# Reading a nanobody interface on ribonuclease H

Target, ribonuclease H: MHKQVEIFTDGSCLGNPGPGGYGAILRYQQHEKTLSEGFFMTTNNRMELLAAIVALEALKFPCKITLTTDSQYVRQGITKWIHSWKKRQWRKADKSPVLNVDLWKRLDKAIERHEIEWHWVKGHAGHDENERCDELAKAAAQSPTKEDTGYLESQQDKT

Starting nanobody (VHH, 119 residues): EVQLVESGGGVVQPGGSLRLSCAASGSTISGATMAWYRQAPGKQRELVALIFPNGRTYSADSVKGRFTISRVNAKDTVYLQMNSLRPEDTALYYCYMFVWSGGRGYEYWGQGTLVTVSS

Co-folded model of the target and the binder:
């Protein structure tokens, strides 16, 4: 029997692009753990992806997970785009690179061993845990400690 | 109501200098993250320079060594000193403020000030 875990995530980015961060809450029975990190230069979509990735990677064993997020970008990727991207070896139909492919590959690997029920919510209203994740993300963005090397490398390719 | 008012834009020759100012009203900037963004016609908006509440700064590689962001909290004003201007610096420059208030973060944008570097 897999443990039942609740995960709540949010990402934020000041100015976008700009300083960003993620917040995640992992809950198992009466226990709660929070995760948060800030990045000097990134995007909102990258922080929303990373929030889910880091939360899933933090679990030591396969779990039965309810993951709640308001990210339309994560929703569209998980429900619509990812199957086509994997079929095309992570390239779009026009053969251009998939945006944020480094994080999409990481997410795809992180979800493999879990049974995930995705809860797509509209905004934070009435969702105390996602409001807490937003607070964590924005606080981390104001005090960043990490570089988003995948983002920075993608910007260098544009020279 | 919080407002950001940019000033100091104009037309300048390549190699010249400008100093942009952004005055905040309706809020102090002491706990805020302040930044300058720019957008040229047909291009994406990009971050030019940013200054955190603790005074730490960031500048885009394209402007490093030429542009300096600073803040004077007592005046609720942030500045962008632009030196050695190039035609590719031509853009609408926007002031940005992020402030944490009442457990929530709020973003504010100015209307922009135009900088034209004509050859």

The site centered on the target's L14–P19 loop, flanked by F40 and M41 on one side and by a helix carrying E135, K138 and Q142 on the other, with P144 just beyond. Numbering is sequential along each chain, not an antibody scheme. All structures were computed, and every effect on binding was judged from those predictions rather than measured.

Each trial made two nanobody edits to the parent sequence, meaning the best design so far, so neither edit can be credited or blamed alone.

## The CDRs around P19 and Q142

Trial 1 made L50G and F52W in CDR2. Both old residues lay against the target's P19, and F52 also reached Q142 and P144. The modelled interface deteriorated sharply, with no reliable placement of the nanobody. Glycine probably left a gap over the proline, while tryptophan may have been too large next door.

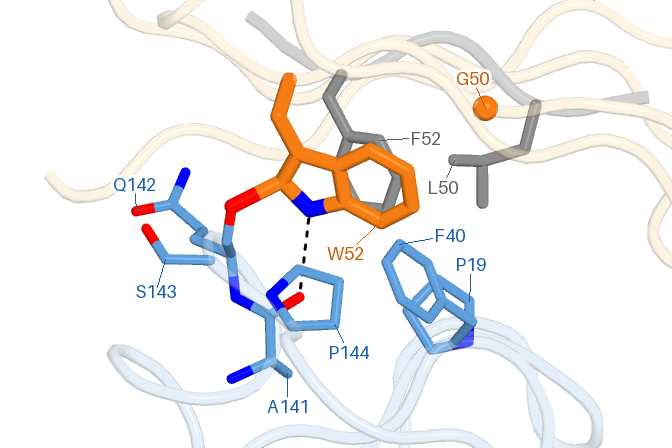
F52W and L50G near target P19, F40, Q142 and P144, with old side chains in gray, new ones in orange and target residues in blue. These views use one predicted model apiece and draw its polar contacts as dashes; the description keeps to bonds found in a majority of the models.

Trial 2 tried F98I and W100N in CDR3, where F98 touched target L14, K138 and Q142, and W100 covered E135 and K138. It came out behind in the prediction. The nanobody moved, leaving I98 against L14 and P19 and N100 against Q142, while its T33 lost a hydrogen bond to Q142. The smaller side chains apparently could not cover the helix as the rings had.

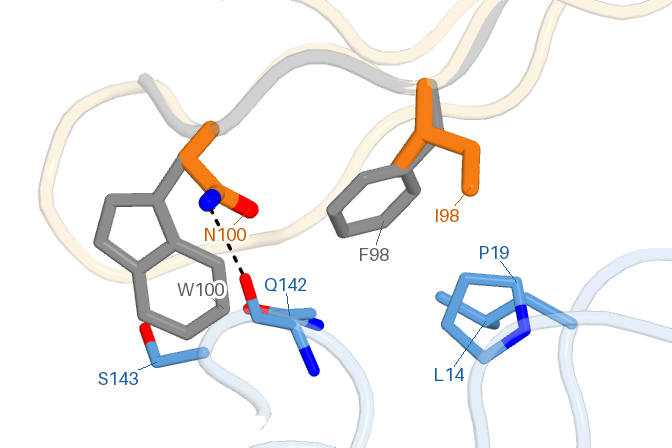
F98I and W100N with target L14, P19, Q142 and S143, the old binder overlaid on the new pose.

Trial 3 paired G31L in CDR1 with Y106N in CDR3. G31 only grazed target Q142, and Y106 had no consistent contact. The variant outperformed in silico and became the parent sequence. Neither new residue added a contact, but the nanobody's W100 gained a hydrogen bond to Q142. The effect may have been indirect, through loop shape.

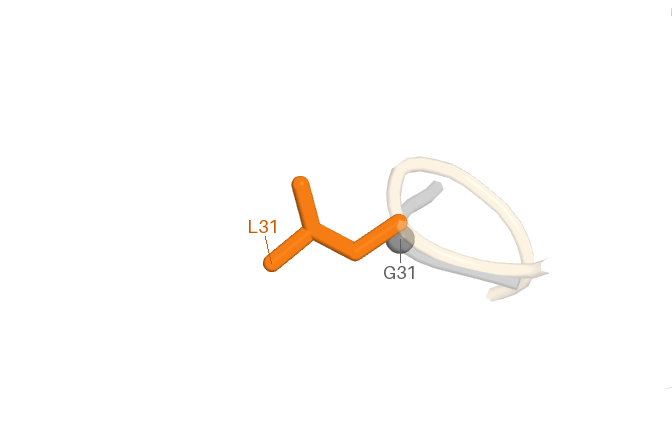
G31L, with no target residue close enough to be drawn.

## The L14–G15 loop and its surroundings

Trial 4 combined R56F and Y96N. R56 rested on target F40, while Y96 lay against L14 and G15 and hydrogen-bonded to the G15 backbone. The pair was expected to hurt. F56 still met F40, but the nanobody docked differently and N96 merely brushed Q142. Asparagine was probably too short to replace tyrosine at the loop.

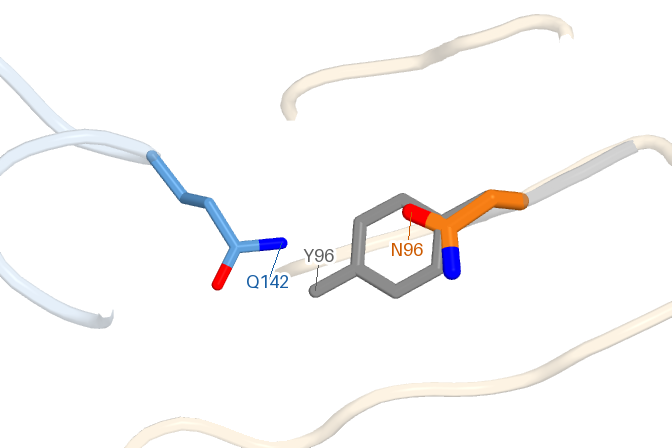
Y96N with target Q142, the old binder overlaid on the new pose.

In trial 5, the edits were W100Y and E107Y. W100 covered target E135 and K138 and hydrogen-bonded to Q142, whereas E107 by now only skimmed L14 and G15. This came out far behind in the prediction. The nanobody shifted, with Y100 meeting target Y151 and Y107 meeting E147 and L152. Its framework Y37 lost hydrogen bonds to the L14 and P17 backbone, suggesting that the new contacts were a poor trade for the hold on the loop.

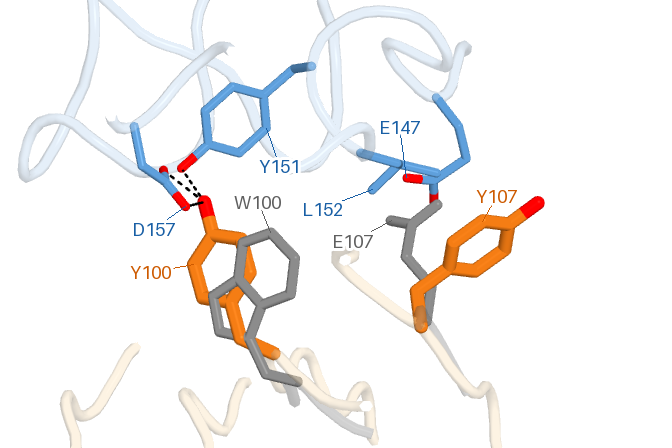
W100Y and E107Y with target E147, Y151, L152 and D157, the old binder overlaid on the new pose.

Trial 6 made L31H, at the fringe of target Q142, and L50R, at a contact with P19. The variant underperformed badly in silico and gave no trustworthy complex. A long, charged arginine seems a poor partner for a nonpolar proline ring.

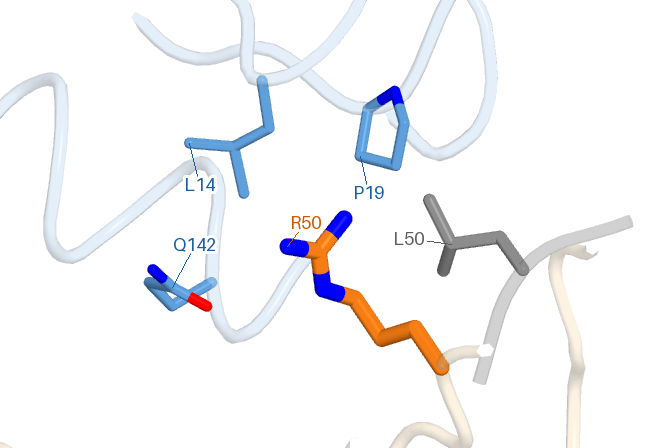
L50R near target L14, P19 and Q142.

Trial 7 introduced R56M at the contact with target F40, and Y96W where tyrosine held L14 and G15. The modelled interface deteriorated. M56 kept F40, and W96 still lay on the loop, but without the backbone hydrogen bond. The nanobody's T33 also lost L14 and its W109 lost G15, so the larger ring may have crowded its neighbors.

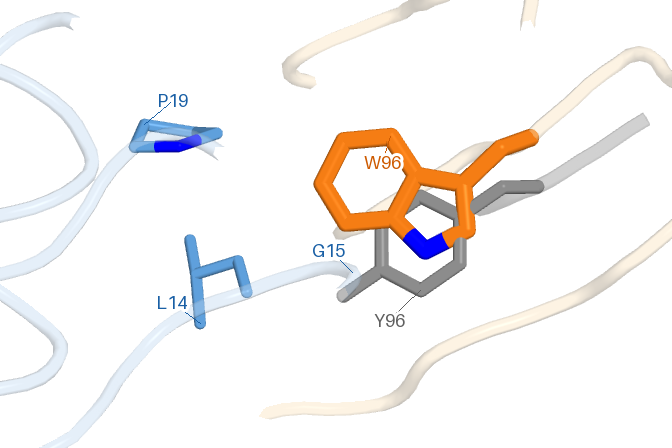
Y96W with target L14, G15 and P19.

## Between F40 and the helix

Trial 8 combined the reversion L31G with F52L. L31 hardly reached target Q142, while F52 touched P19, Q142 and P144. It came out ahead in the prediction, and both edits entered the parent sequence. L52 kept those contacts and added F40, and the nanobody's R56 formed a salt bridge with target E147. This largely nonpolar patch apparently did not require an aromatic ring.

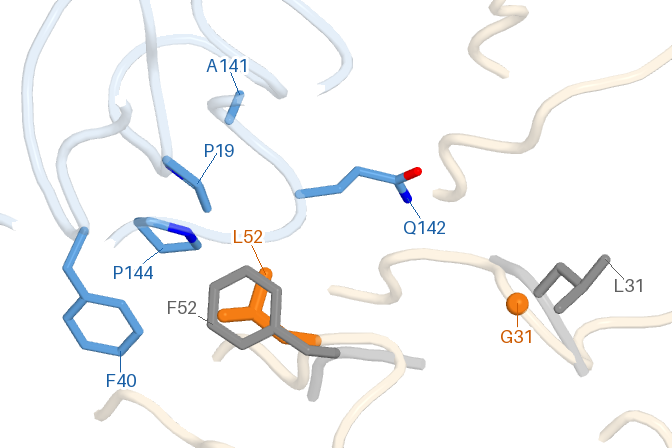
F52L and L31G with target P19, F40, A141, Q142 and P144.

Trial 9 made Y96V and F98A, replacing the ring on target L14 and G15 and the ring on L14, K138 and Q142. These were expected to hurt substantially. V96 had no lasting contact, A98 kept L14 and Q142 but lost K138, and the nanobody's L52 left P19. New hydrogen bonds to Q142 from elsewhere seemingly could not make up for a hollowed-out center.

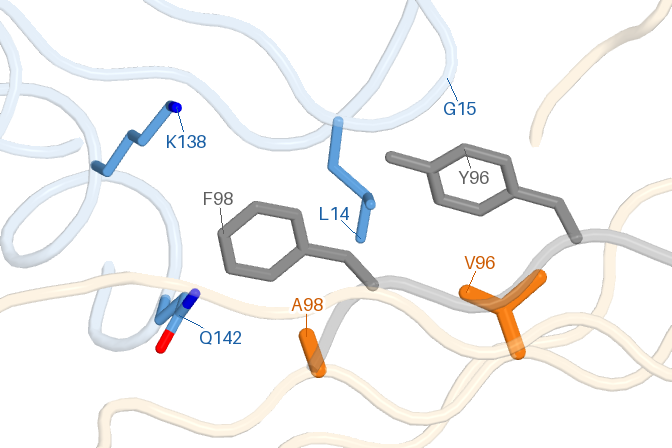
F98A and Y96V with target L14, G15, K138 and Q142.

Trial 10 tested T33R and G103E. T33 touched target L14 and hydrogen-bonded to Q142, while G103 sat just within reach of E135. The design fell far behind in the prediction, with no dependable binding mode. Arginine may not have fitted the threonine's space, and glutamate may have been repelled by E135.

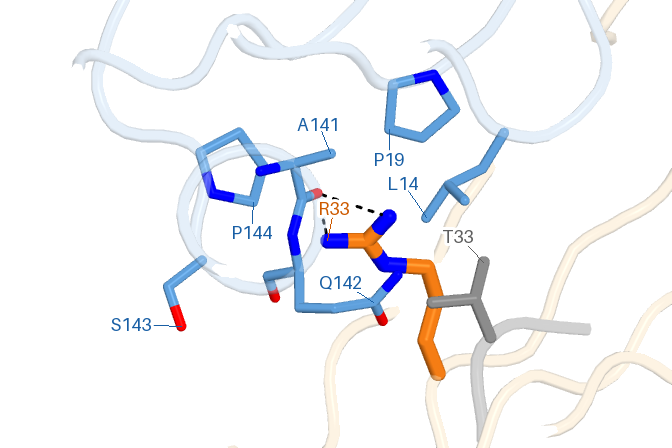
T33R near target L14, P19, Q142 and P144.

Trial 11 brought R56I and F98Y. R56 touched target F40 and paired with E147, and F98 contacted L14, K138 and Q142. The variant heavily underperformed in silico and could not be placed with confidence. Isoleucine cannot form a salt bridge, and tyrosine's extra hydroxyl may have lacked room, but there were no reliable contacts to check either idea against.

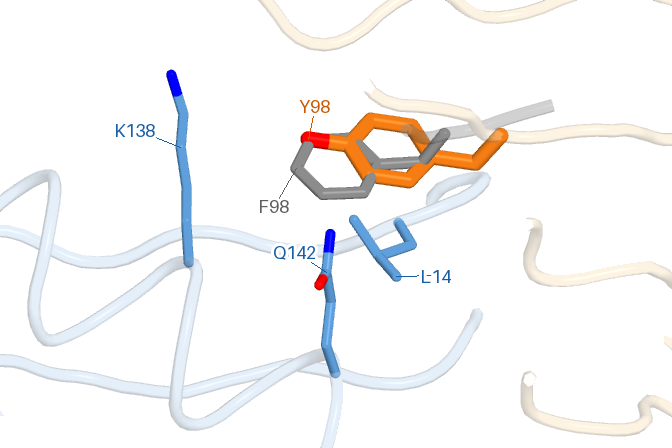
F98Y near target L14, K138 and Q142.

## CDR2 and the F40–M41 edge

Trial 12 paired P53R, at a glancing contact with target Q142, with R56E, at the contacts with F40 and E147. The modelled interface deteriorated severely. The nanobody moved, R53 found no stable partner, E56 only brushed P17, and L52 lost P19, F40 and Q142. Reversing the charge near E147 and removing a proline that may have shaped CDR2 were both plausible causes.

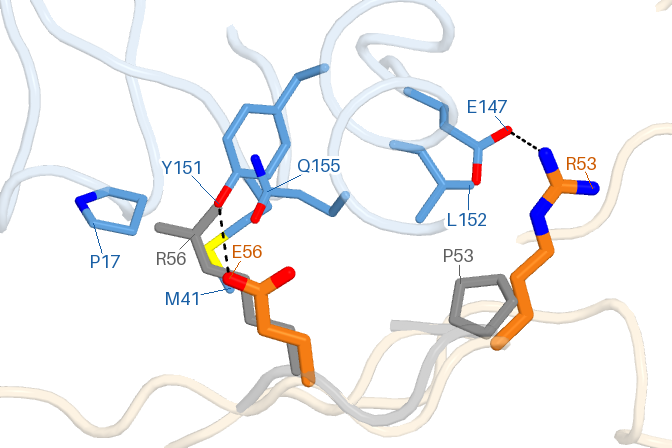
R56E and P53R with target P17, M41, E147 and Y151, the old binder overlaid on the new pose.

Trial 13 made L52H and R56K. L52 covered target P19, F40, Q142 and P144, and R56 met F40 and E147. They were expected to hurt considerably. H52 hydrogen-bonded to the Q142 backbone and kept P144 but lost P19 and F40. K56 kept F40 without the salt bridge, and W100 lost its bond to Q142. Histidine was probably too polar for this patch.

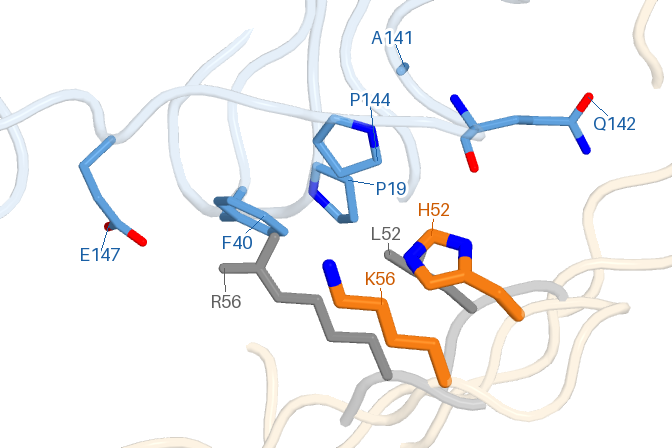
L52H and R56K with target P19, F40, Q142, P144 and E147.

Trial 14 tried Y58N and Y96M, replacing one tyrosine on target F40 and M41 and another on L14 and G15. It came out well behind in the prediction, without a credible docking. Asparagine offers little nonpolar surface, and methionine lacks the hydroxyl that presumably bonded to G15.

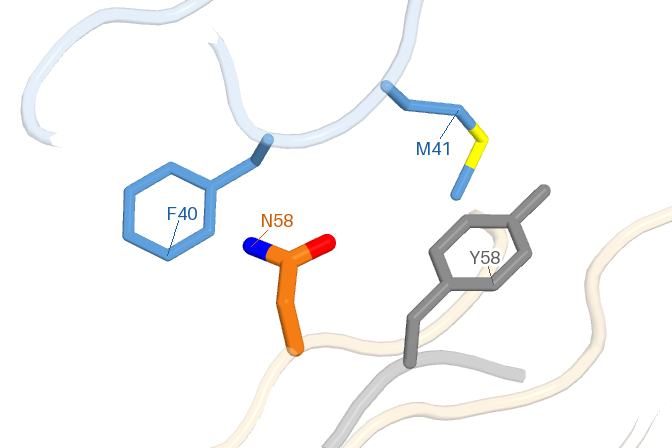
Y58N near target F40 and M41.

For trial 15, the edits were L50M, against target P19, and T57H, which only skirted F40. The variant underperformed by a wide margin in silico. M50 kept P19 and H57 made no steady contact, but L52 lost P19 and F40, and R56 lost E147. The edits seem to have unsettled the neighboring CDR2 residues.

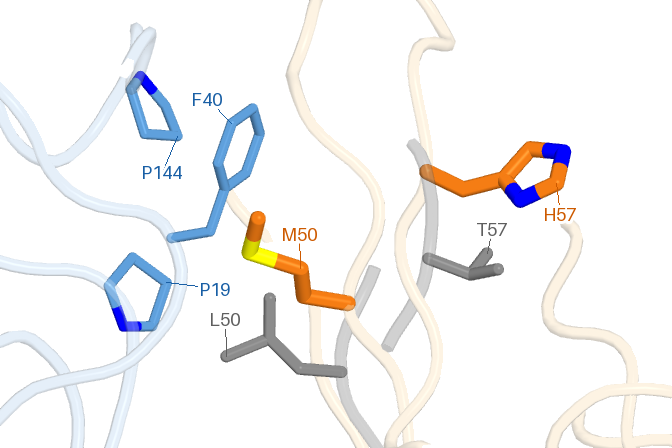
L50M and T57H with target P19, F40 and P144.

Trial 16 combined L50I, again at target P19, with R56Y, at F40 and E147. The modelled interface deteriorated. I50 still touched P19, but Y56 made no sustained contact and L52 lost F40 and Q142. The loss of contact along the F40 edge may explain the result.

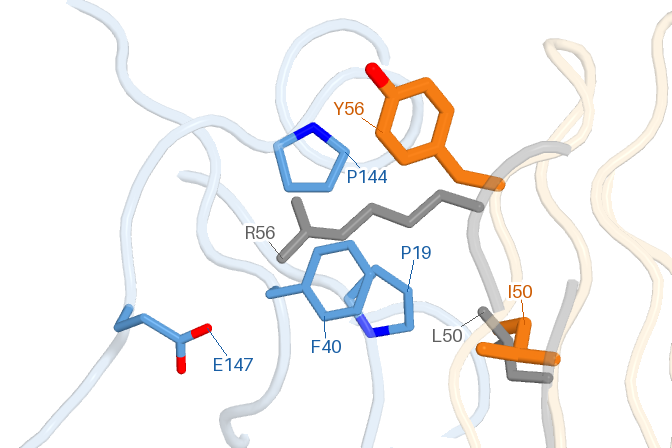
R56Y and L50I with target P19, F40, P144 and E147.

## CDR3 and the helix face

Trial 17 made Y96N and F98L. Both old rings touched target L14, with Y96 also holding G15 and F98 reaching K138 and Q142. The pair was expected to hurt greatly, and no convincing complex emerged. As in trial 9, shrinking both probably removed too much central packing.

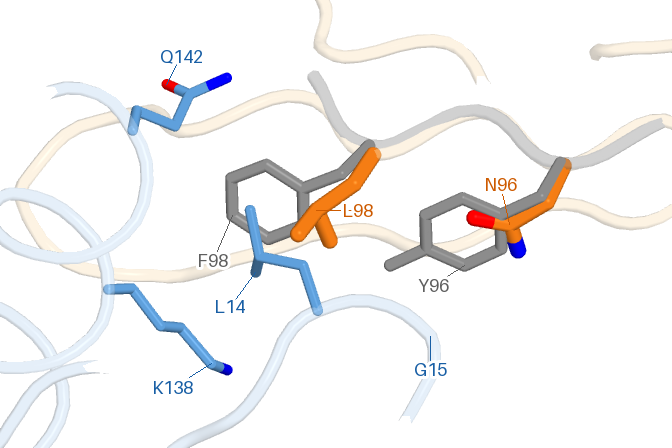
F98L and Y96N with target L14, G15, K138 and Q142, the variant overlaid on the earlier design's pose.

Trial 18 combined the reversion L52F with G103R. L52 touched target P19, F40, Q142 and P144, while G103 scarcely reached E135. The modelled interface improved, and this became the parent sequence. R103 lay against E135 and formed a salt bridge with it, and the nanobody's E107 hydrogen-bonded to the G15 backbone. F52 kept all of leucine's partners except F40, while Y58 lost F40 and R56 lost E147. The new charge pair was a likely contributor, consistent with the opposite outcome when G103E was present.

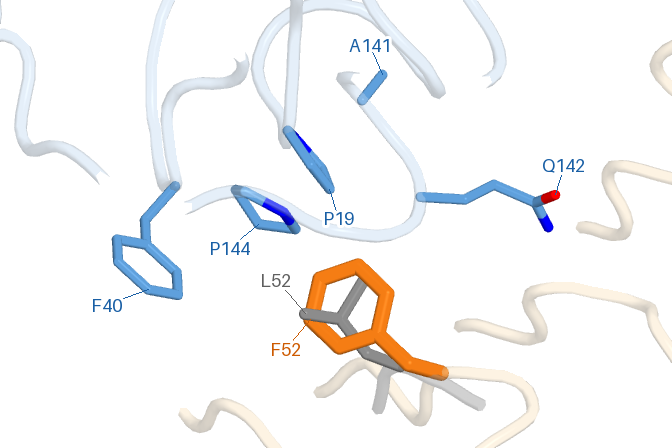
L52F with target P19, F40, A141, Q142 and P144.

## What the target wants from a binder

The best design came from trial 18. It differed from the start only by G103R and Y106N, yet came out far ahead in the prediction, with a confidently modelled interface.

Final nanobody: EVQLVESGGGVVQPGGSLRLSCAASGSTISGATMAWYRQAPGKQRELVALIFPNGRTYSADSVKGRFTISRVNAKDTVYLQMNSLRPEDTALYYCYMFVWSGRRGNEYWGQGTLVTVSS

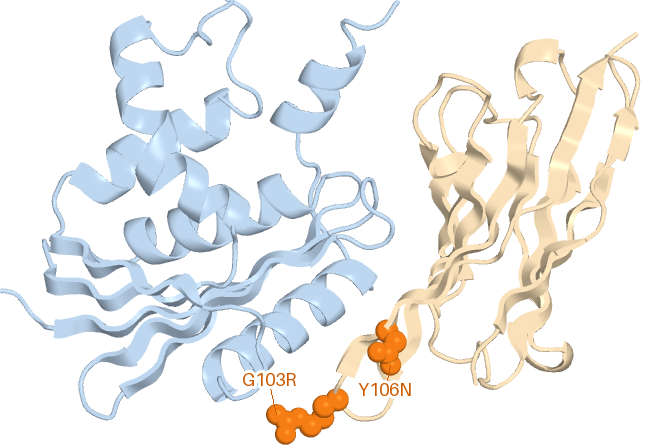
The final complex, with the target in pale blue, the nanobody in pale orange and side chains that differ from the start as orange spheres.

The predictions favor a firm hold on the target's L14–P17 loop, largely through backbone hydrogen bonds from the nanobody's Y37, R45, Y96 and E107, with W109 against G15. Position 96 appears to need tyrosine's combination of ring and hydroxyl. Along the target helix, they favor a small polar T33 to bond with Q142, the broad rings of F98 and W100, and a positive charge at 103 opposite E135. N106 belonged to the best design, but no contact explained its role.

Over target P19, the models favor leucine at nanobody position 50 and phenylalanine or leucine at 52, with L47 and Y58 covering M41. Arginine at 56, against F40, was never bettered, although its salt bridge to E147 was dispensable.

The predictions argue against shrinking the CDR3 aromatics, placing polar or charged side chains over P19, enlarging T33, or putting acidic residues near target E135 or E147. Because edits always came in pairs, each of these preferences remains an inference.